# Substitutions in a nanobody against a bacterial thioesterase superfamily protein

An arginine on a loop marks this site on the target, a bacterial thioesterase superfamily protein. Nearby lie a strand bearing isoleucine and valine, and a helix bearing phenylalanine.

Target sequence: MDNDFEIINRHLVVSKDLNFYGNLHGGVMLLWIDEAGYLYAVEKIGYANLVTVSLENVRFQNPARNGDAVVVQGRIKTVGRSSLTIQTRALVRDPEGPREIITCDITYVCLKDGKPFSYFKSPDYLQRAK

Starting nanobody sequence: EVQLLESGGGEVQPGGSLRLSCAASGFTISDSMMSWYRQAPGKQREWVSVISEDGRTFYAESVKGRFTISRDNAKNTLYLQMSSLRAEDTAVYYCTSDIPTSDDPTEDTEYWGQGTLVTVKP

Predicted complex (target, then binder):
């Protein structure tokens, strides 16, 4: 199950990213999660006109601190006709094991002309093999 | 009435193979997007594979090269051929259909079968 998670990107926590307690700001972590989920969805679908429609099951597990290298991972959770839900997580590798920072489910919808668009019915997008 | 009935689950040794079937009634499977999902005990449900109306297939990374989704339109039946099975493949497997309700894609009707248990022995 957890072996489906793929690394999407990494972020170094620097002082501009911190809240007043000295931990990675929750809003910055959410921004990183949403950007990573978007990039992952685009890679899987081959279609870039996606909008974020929901974030669900958001859980902040442990803090990240100045100097931490945060690894953002994702996997497909649910496949809809015009939507894709990505299960995301972020972690830091500590000497004693991975420290999970956040988990979140993000749903994206494909749009064309402002309306939901089925990415499975488009020959161009379905044929975008890597 | 739309119904999906899975079968073909059972116990298998690591490295073994099983073929799951999903008999559909109440709709024509070639007109819908059909998927397989699975849920291990105590875990969240996860997507396994999808076959689109035009027959294109996609797979979760953990099953690529080992599982094959297919359908038989004459029998109105979806299949999942599983090979090189591993302990982490142990789960209840669900067949699903995403049938469009023509007007609003946010109102697509998703149908689920009851599931079939696959157990890969340690």
């Amino acid at each position: 199950m957890d072996n489906d998670f793929e690394i999407i990107n990494r972020h170094l926590v620097v002082s501009k990213d911190l809240n007043f307690y000295g931990n990675l700001h929750g809003g910055v972590m959410l921004l990183w999660i949403d950007e990573a989920g978007y990039l992952y969805a685009v890679e899987k679908i081959g279609y870039a006109n996606l909008v974020t429609v929901s974030l669900e099951n958001v859980r902040f597990q442990n803090p990240a601190r100045n100097g931490d290298a945060v690894v953002v991972q994702g996997r497909i959770k649910t496949v809809g006709r015009s939507s894709l839900t990505i299960q995301t997580r972020a972690l830091v590798r500590d000497p004693e094991g991975p420290r999970e920072i956040i988990t979140c489910d993000i749903t994206y919808v494909c749009l064309k002309d402002g309306k939901p668009f089925s990415y499975f019915k488009s020959p161009d997008y379905l044929q975008r093999a890597k | 009435e739309v119904q999906l009935l899975e079968s073909g689950g059972g116990e298998v040794q690591p490295g073994g193979s099983l073929r799951l079937s999903c008999a559909a009634s109440g709709f024509t499977i070639s007109d819908s997007m059909m998927s397989w999902y699975r849920q291990a005990p105590g875990k969240q449900r996860e997507w396994v594979s999808v076959i689109s109306e035009d027959g294109r297939t996609f797979y979760a990374e953990s099953v690529k090269g080992r599982f094959t989704i297919s359908r038989d339109n004459a029998k109105n039946t979806l299949y999942l051929q599983m090979s090189s099975l591993r302990a982490e493949d142990t789960a209840v497997y669900y067949c699903t259909s995403d049938i469009p309700t023509s007007d609003d894609p946010t109102e697509d009707t998703e149908y689920w079968g009851q599931g079939t248990l696959v157990t890969v022995k340690p």

All structures and binding outcomes here are computed, not measured. Residues are numbered sequentially along each chain, not by an antibody scheme, which makes the target's arginine Arg81. Every substitution is in the binder, whose binding loops are CDR1, CDR2 and CDR3.

## Pro100 to Glu, Asp108 to His

If we make these CDR3 substitutions, do we lose affinity? No, predicted affinity is kept, though the starting design stays the best so far. Position 108 gives up its salt bridge to target Arg81, while binder Glu100 and Asp98 each form one, which may compensate.

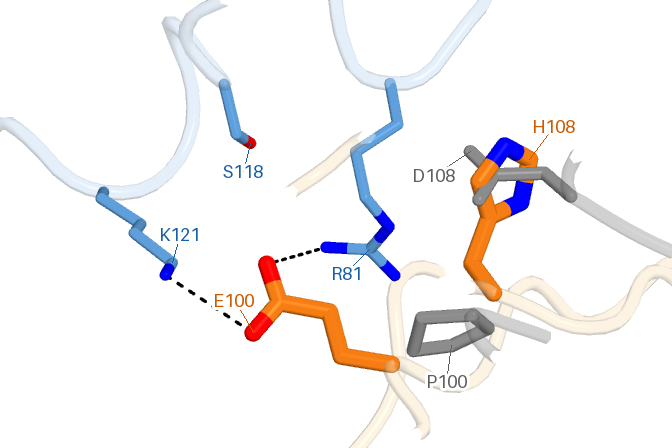
Pro100 to Glu and Asp108 to His, with old side chains gray, new ones orange, and target Arg81, Ser118 and Lys121 blue. Here and below, any dashes link polar atoms that lie close in one sampled model; some don't hold up in repeat predictions, and the text doesn't count them.

## Met33 to Asp, Arg56 to Tyr

Should this mutant bind worse than the best design so far? Yes, it is predicted to bind far worse. Met33 in CDR1 rests against target Val79, Gly80, Arg81 and Phe120, and Arg56 in CDR2 against target Leu126. The mutant cannot be placed reliably, but a charge may be costly beside those nonpolar groups at position 33.

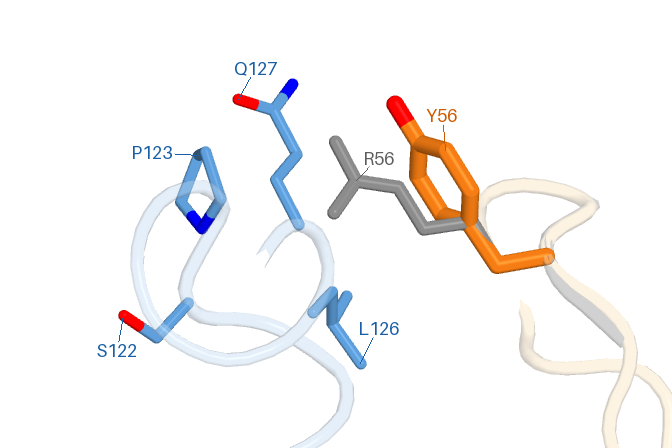
Arg56 to Tyr, overlaid on the earlier pose, near target Pro123 and Leu126.

## Val50 to Trp, Pro100 to Trp

Does this mutant lose affinity for the target? Yes, the predicted loss is large. Val50 in CDR2 grazes target Phe120, and Pro100 lies against target Arg81. Two bulky rings may crowd the interface, though there is no dependable structure to check.

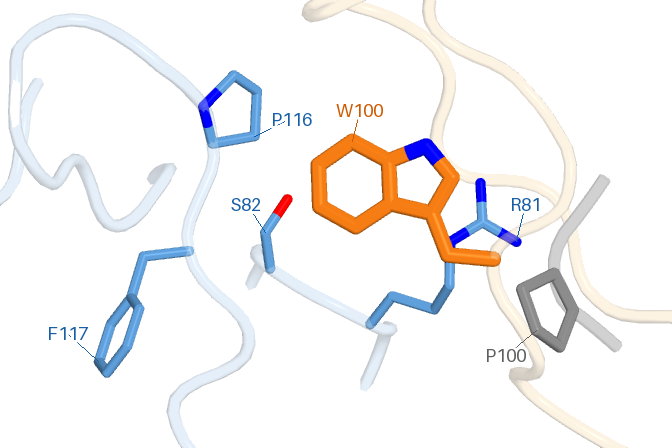
Pro100 to Trp near target Arg81, Pro116 and Phe117.

## Met33 to Lys, Asp108 to Tyr

Would these substitutions hurt the binder's grip? Yes, they weaken modelled binding. The new contacts are uncertain, but lysine would bring positive charge near target Arg81, and tyrosine cannot replace Asp108's salt bridge to it.

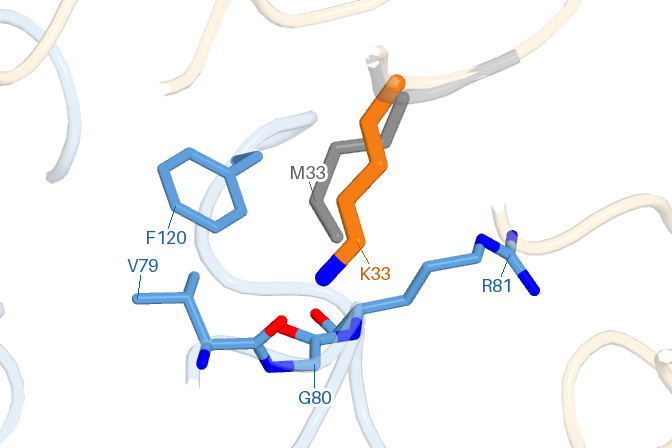
Met33 to Lys, overlaid on the earlier pose, near target Val79, Arg81 and Phe120.

## Asp54 to Glu, Arg56 to Val, Thr109 to Glu

Does this mutant bind better or worse than the best design so far? Worse, by prediction. In CDR2, Asp54 skims target Phe120 and Leu126, and Arg56 leans on that leucine; Thr109 in CDR3 has no consistent contact. With no trustworthy pose for the mutant, the cause is unclear.

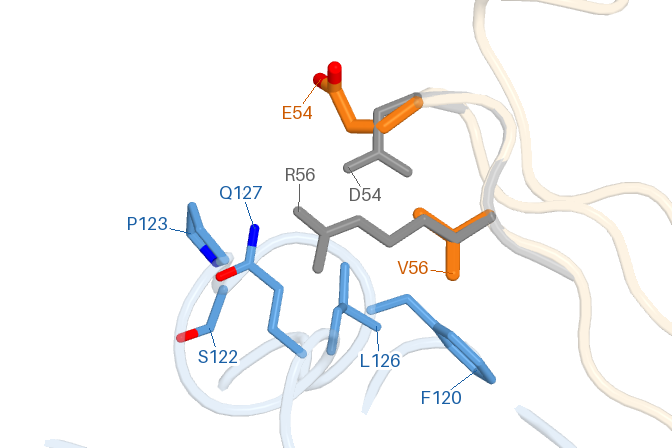
Arg56 to Val and Asp54 to Glu, overlaid on the earlier pose, near target Phe120 and Leu126.

## Asp98 to Arg, Pro100 to Leu

Is this CDR3 pair an upgrade or a downgrade? A predicted upgrade, and both substitutions carry forward. Asp98 lies against target Arg81, whereas Arg98 contacts target Gly80 and makes a backbone hydrogen bond with Arg81. Leu100 keeps proline's contact with Arg81. The added bond may steady the loop, but neither substitution is tested alone.

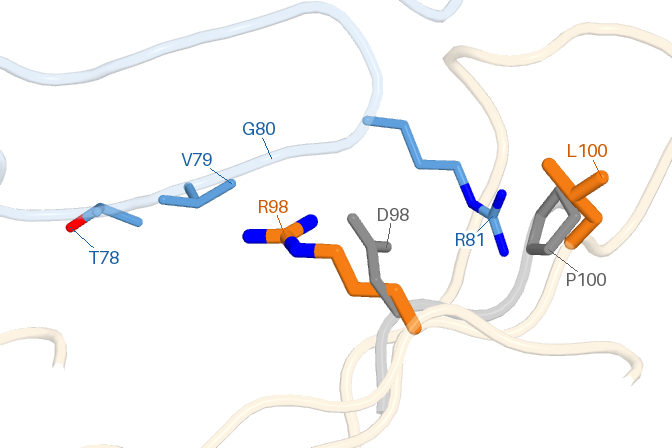
Asp98 to Arg and Pro100 to Leu near target Gly80 and Arg81.

## Glu53 to Phe, Arg56 to Trp, Arg98 to His

If we make these substitutions, does affinity fall? Yes, computed affinity falls sharply, and no clear pose emerges. Glu53 in CDR2 forms a salt bridge with target Arg81 that phenylalanine cannot make. Also at risk are Arg98's contacts and the hydrogen bond Arg56 now makes to the backbone of target Phe120.

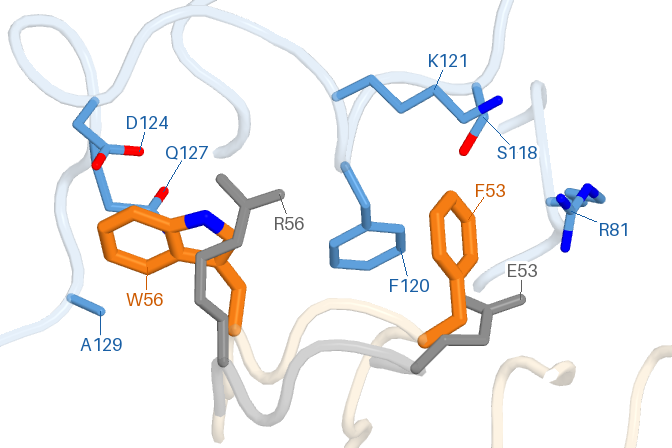
Arg56 to Trp and Glu53 to Phe near target Arg81, Phe120 and Lys121.

## Thr57 to Tyr, Pro105 to Trp

Should we expect weaker binding from this mutant? No, it is predicted to bind about the same, and it is not adopted. In CDR2, Tyr57 brushes target Tyr125, where threonine has no steady contact. Position 105 in CDR3 only skims target Arg81 and its surroundings with either side chain. Binder Val50 gains contact with target Val79, but the rings themselves seem to add little.

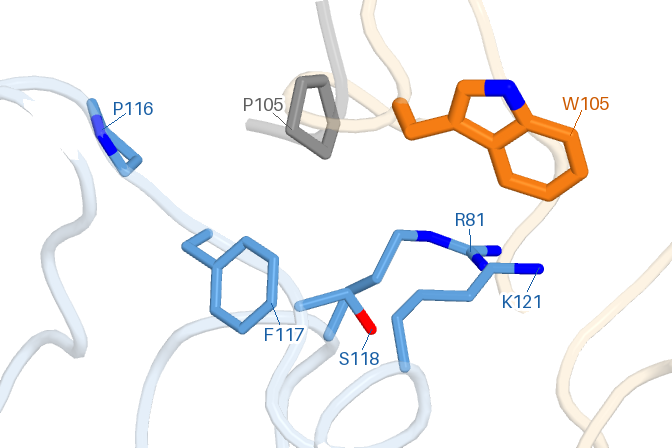
Pro105 to Trp near target Arg81, Pro116 and Ser118.

## Glu53 to Trp, Leu100 to Gln

Does this pair cost affinity? Yes, a great deal in the prediction. Both original residues engage target Arg81, Glu53 through charge and Leu100 through packing. The mutant's placement is unresolved, but losing the salt bridge is a plausible cause.

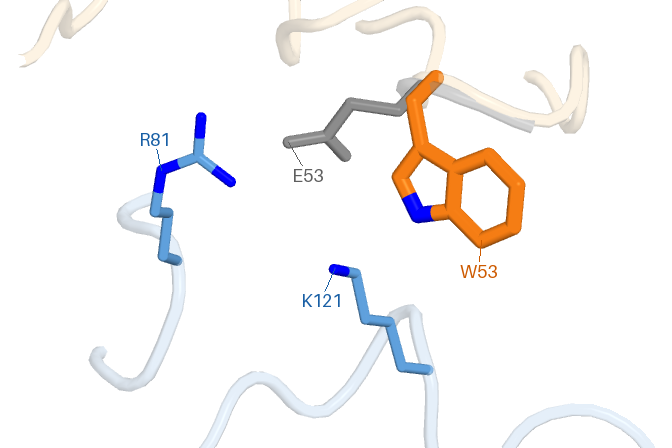
Glu53 to Trp, overlaid on the earlier pose, near target Arg81 and Lys121.

## Met33 to Gln, Asp108 to Trp

Would this mutant loosen the binder's hold? Yes, modelled binding is far weaker, with no reliable pose. Glutamine puts a polar amide where Met33 meets target Gly80, Arg81 and Phe120, and tryptophan removes an acid paired with Arg81. Either could be responsible.

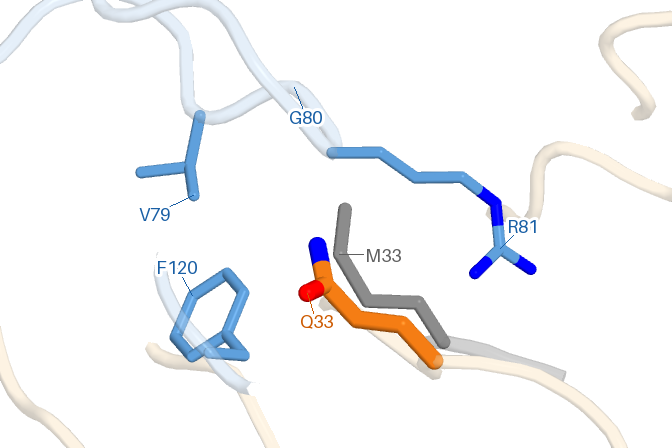
Met33 to Gln, overlaid on the earlier pose, near target Gly80, Arg81 and Phe120.

## Arg56 to Lys, Thr106 to Ala

Do these substitutions leave binding better or worse? Better, as computed, and both are kept. Lys56 retains the hydrogen bond to the backbone of target Phe120 and also settles against that residue, perhaps because its slimmer tip fits more easily. Ala106 in CDR3 touches target Pro116 just as threonine does. Binder Lys43 and Pro105 also gain contacts with target Met1 and Arg81, respectively.

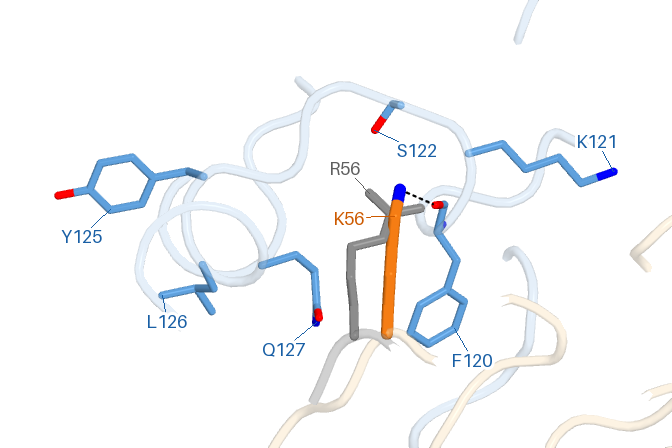
Arg56 to Lys near target Phe120, Tyr125 and Leu126.

## Ser32 to Ala, Met33 to Leu, Phe58 to Leu

For binding, is this mutant a step up or down? A predicted step up, and all three substitutions carry forward. In CDR1, position 32 still grazes target Arg81, and Leu33 keeps methionine's nonpolar character and its contacts with target Gly80, Arg81 and Phe120. In CDR2, Phe58 packs against target Ile76 and Leu126, while Leu58 only brushes target Lys44, Ile76 and Tyr125. Binder Val50 gains contact with target Val79, but the contacts do not clearly explain the improvement.

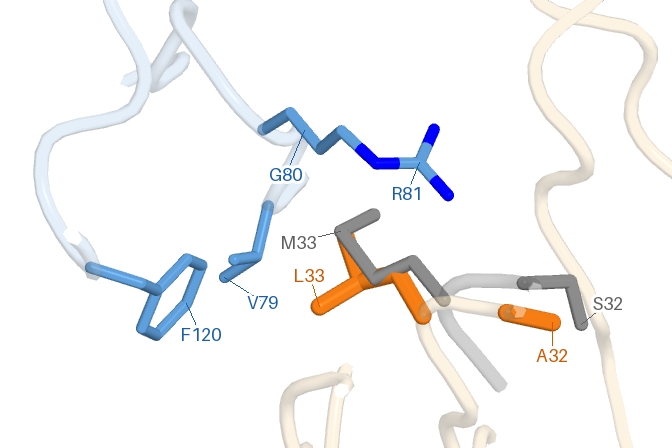
Met33 to Leu and Ser32 to Ala near target Val79, Arg81 and Phe120.

## Lys56 to Leu, Ile99 to Asp

If we make this pair, do we lose affinity? Yes, predicted affinity falls. Position 56 trades target Phe120 and Tyr125 for Leu126. Asp99 in CDR3, like isoleucine, hardly reaches target Arg81, so its charge earns no salt bridge. Binder Leu33 and Pro105 lose their packing against Arg81, and Arg98 its hydrogen bond, which may explain the decline.

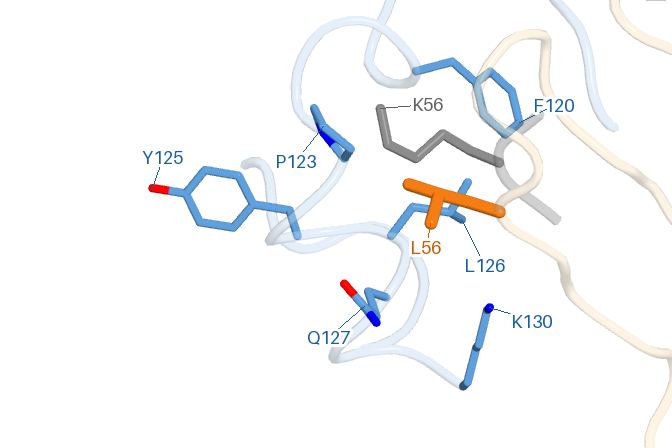
Lys56 to Leu near target Phe120, Tyr125 and Leu126.

## Glu53 to Tyr, Pro105 to Ala

Should this mutant trail the best design so far? Yes, it is expected to bind far worse. Tyr53 lies against target Arg81 and Lys121, without glutamate's salt bridge. Ala105 loses proline's contacts with target Arg81, Pro116 and Phe117, and binder Ala106 lets go of Pro116. New contacts from binder Leu33 and Arg98 to target Val79 apparently cannot compensate.

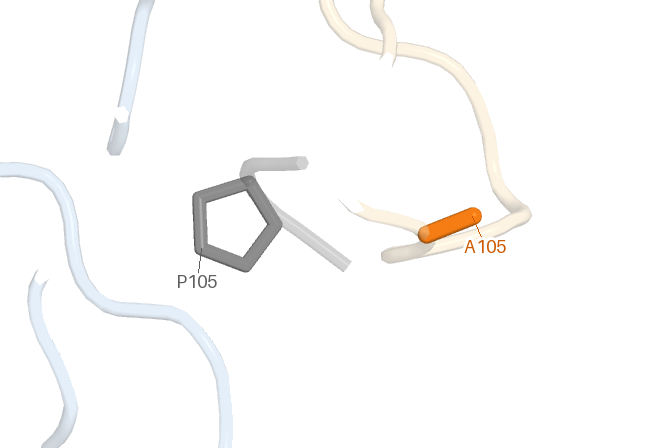
Pro105 to Ala, with the old binder overlaid on the new pose and no target residue near enough to draw.

## Glu53 to Leu, Asp108 to Ile

Does this mutant give up affinity? Yes, the computed drop is large. Its pose is uncertain, but both acids form salt bridges with target Arg81, and nonpolar replacements probably leave that charge without a partner.

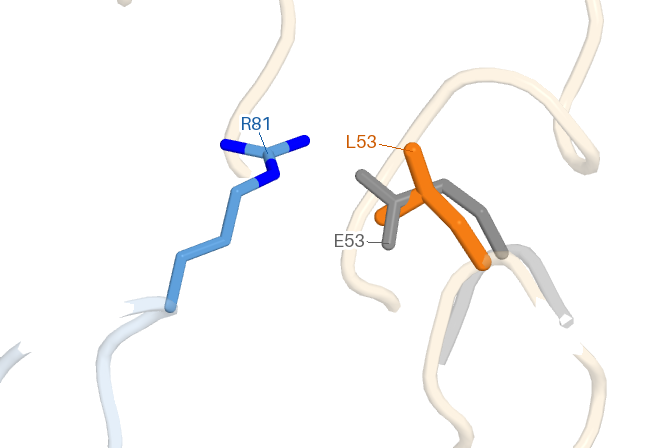
Glu53 to Leu, overlaid on the earlier pose, near target Arg81.

## What this target wants from a binder

The best design overall carries Ser32 to Ala, Met33 to Leu, Arg56 to Lys, Phe58 to Leu, Asp98 to Arg, Pro100 to Leu and Thr106 to Ala. It is predicted to bind far better than the start, with a confidently modelled interface.

Final sequence: EVQLLESGGGEVQPGGSLRLSCAASGFTISDALMSWYRQAPGKQREWVSVISEDGKTLYAESVKGRFTISRDNAKNTLYLQMSSLRAEDTAVYYCTSRILTSDDPAEDTEYWGQGTLVTVKP

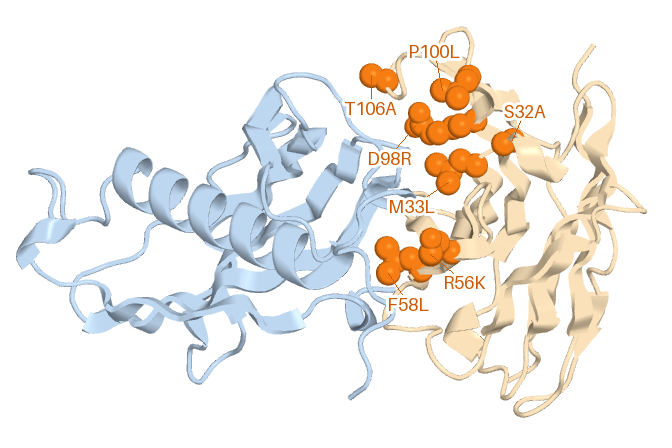
The final complex, with the target pale blue, the binder pale orange and the substituted side chains as orange spheres.

The predictions favor surrounding target Arg81 with acids at binder positions 53 and 108, packing from Leu100 and Pro105, and a backbone hydrogen bond from Arg98. Every mutant lacking Glu53 fares far worse, although each has other substitutions too. Losing Asp108 is tolerated only in the mutant where other acids take over.

They also favor a nonpolar side chain such as leucine at binder position 33 and a long, positive one such as lysine at 56, both against target Phe120. Framework Tyr37 and Trp47, never varied, hold the target strand around Val79.

The predictions argue against stripping acids from around target Arg81, putting polar or charged residues at binder position 33, and installing tryptophans at 50 and 100 together. Because the substitutions come in groups, each preference remains an inference.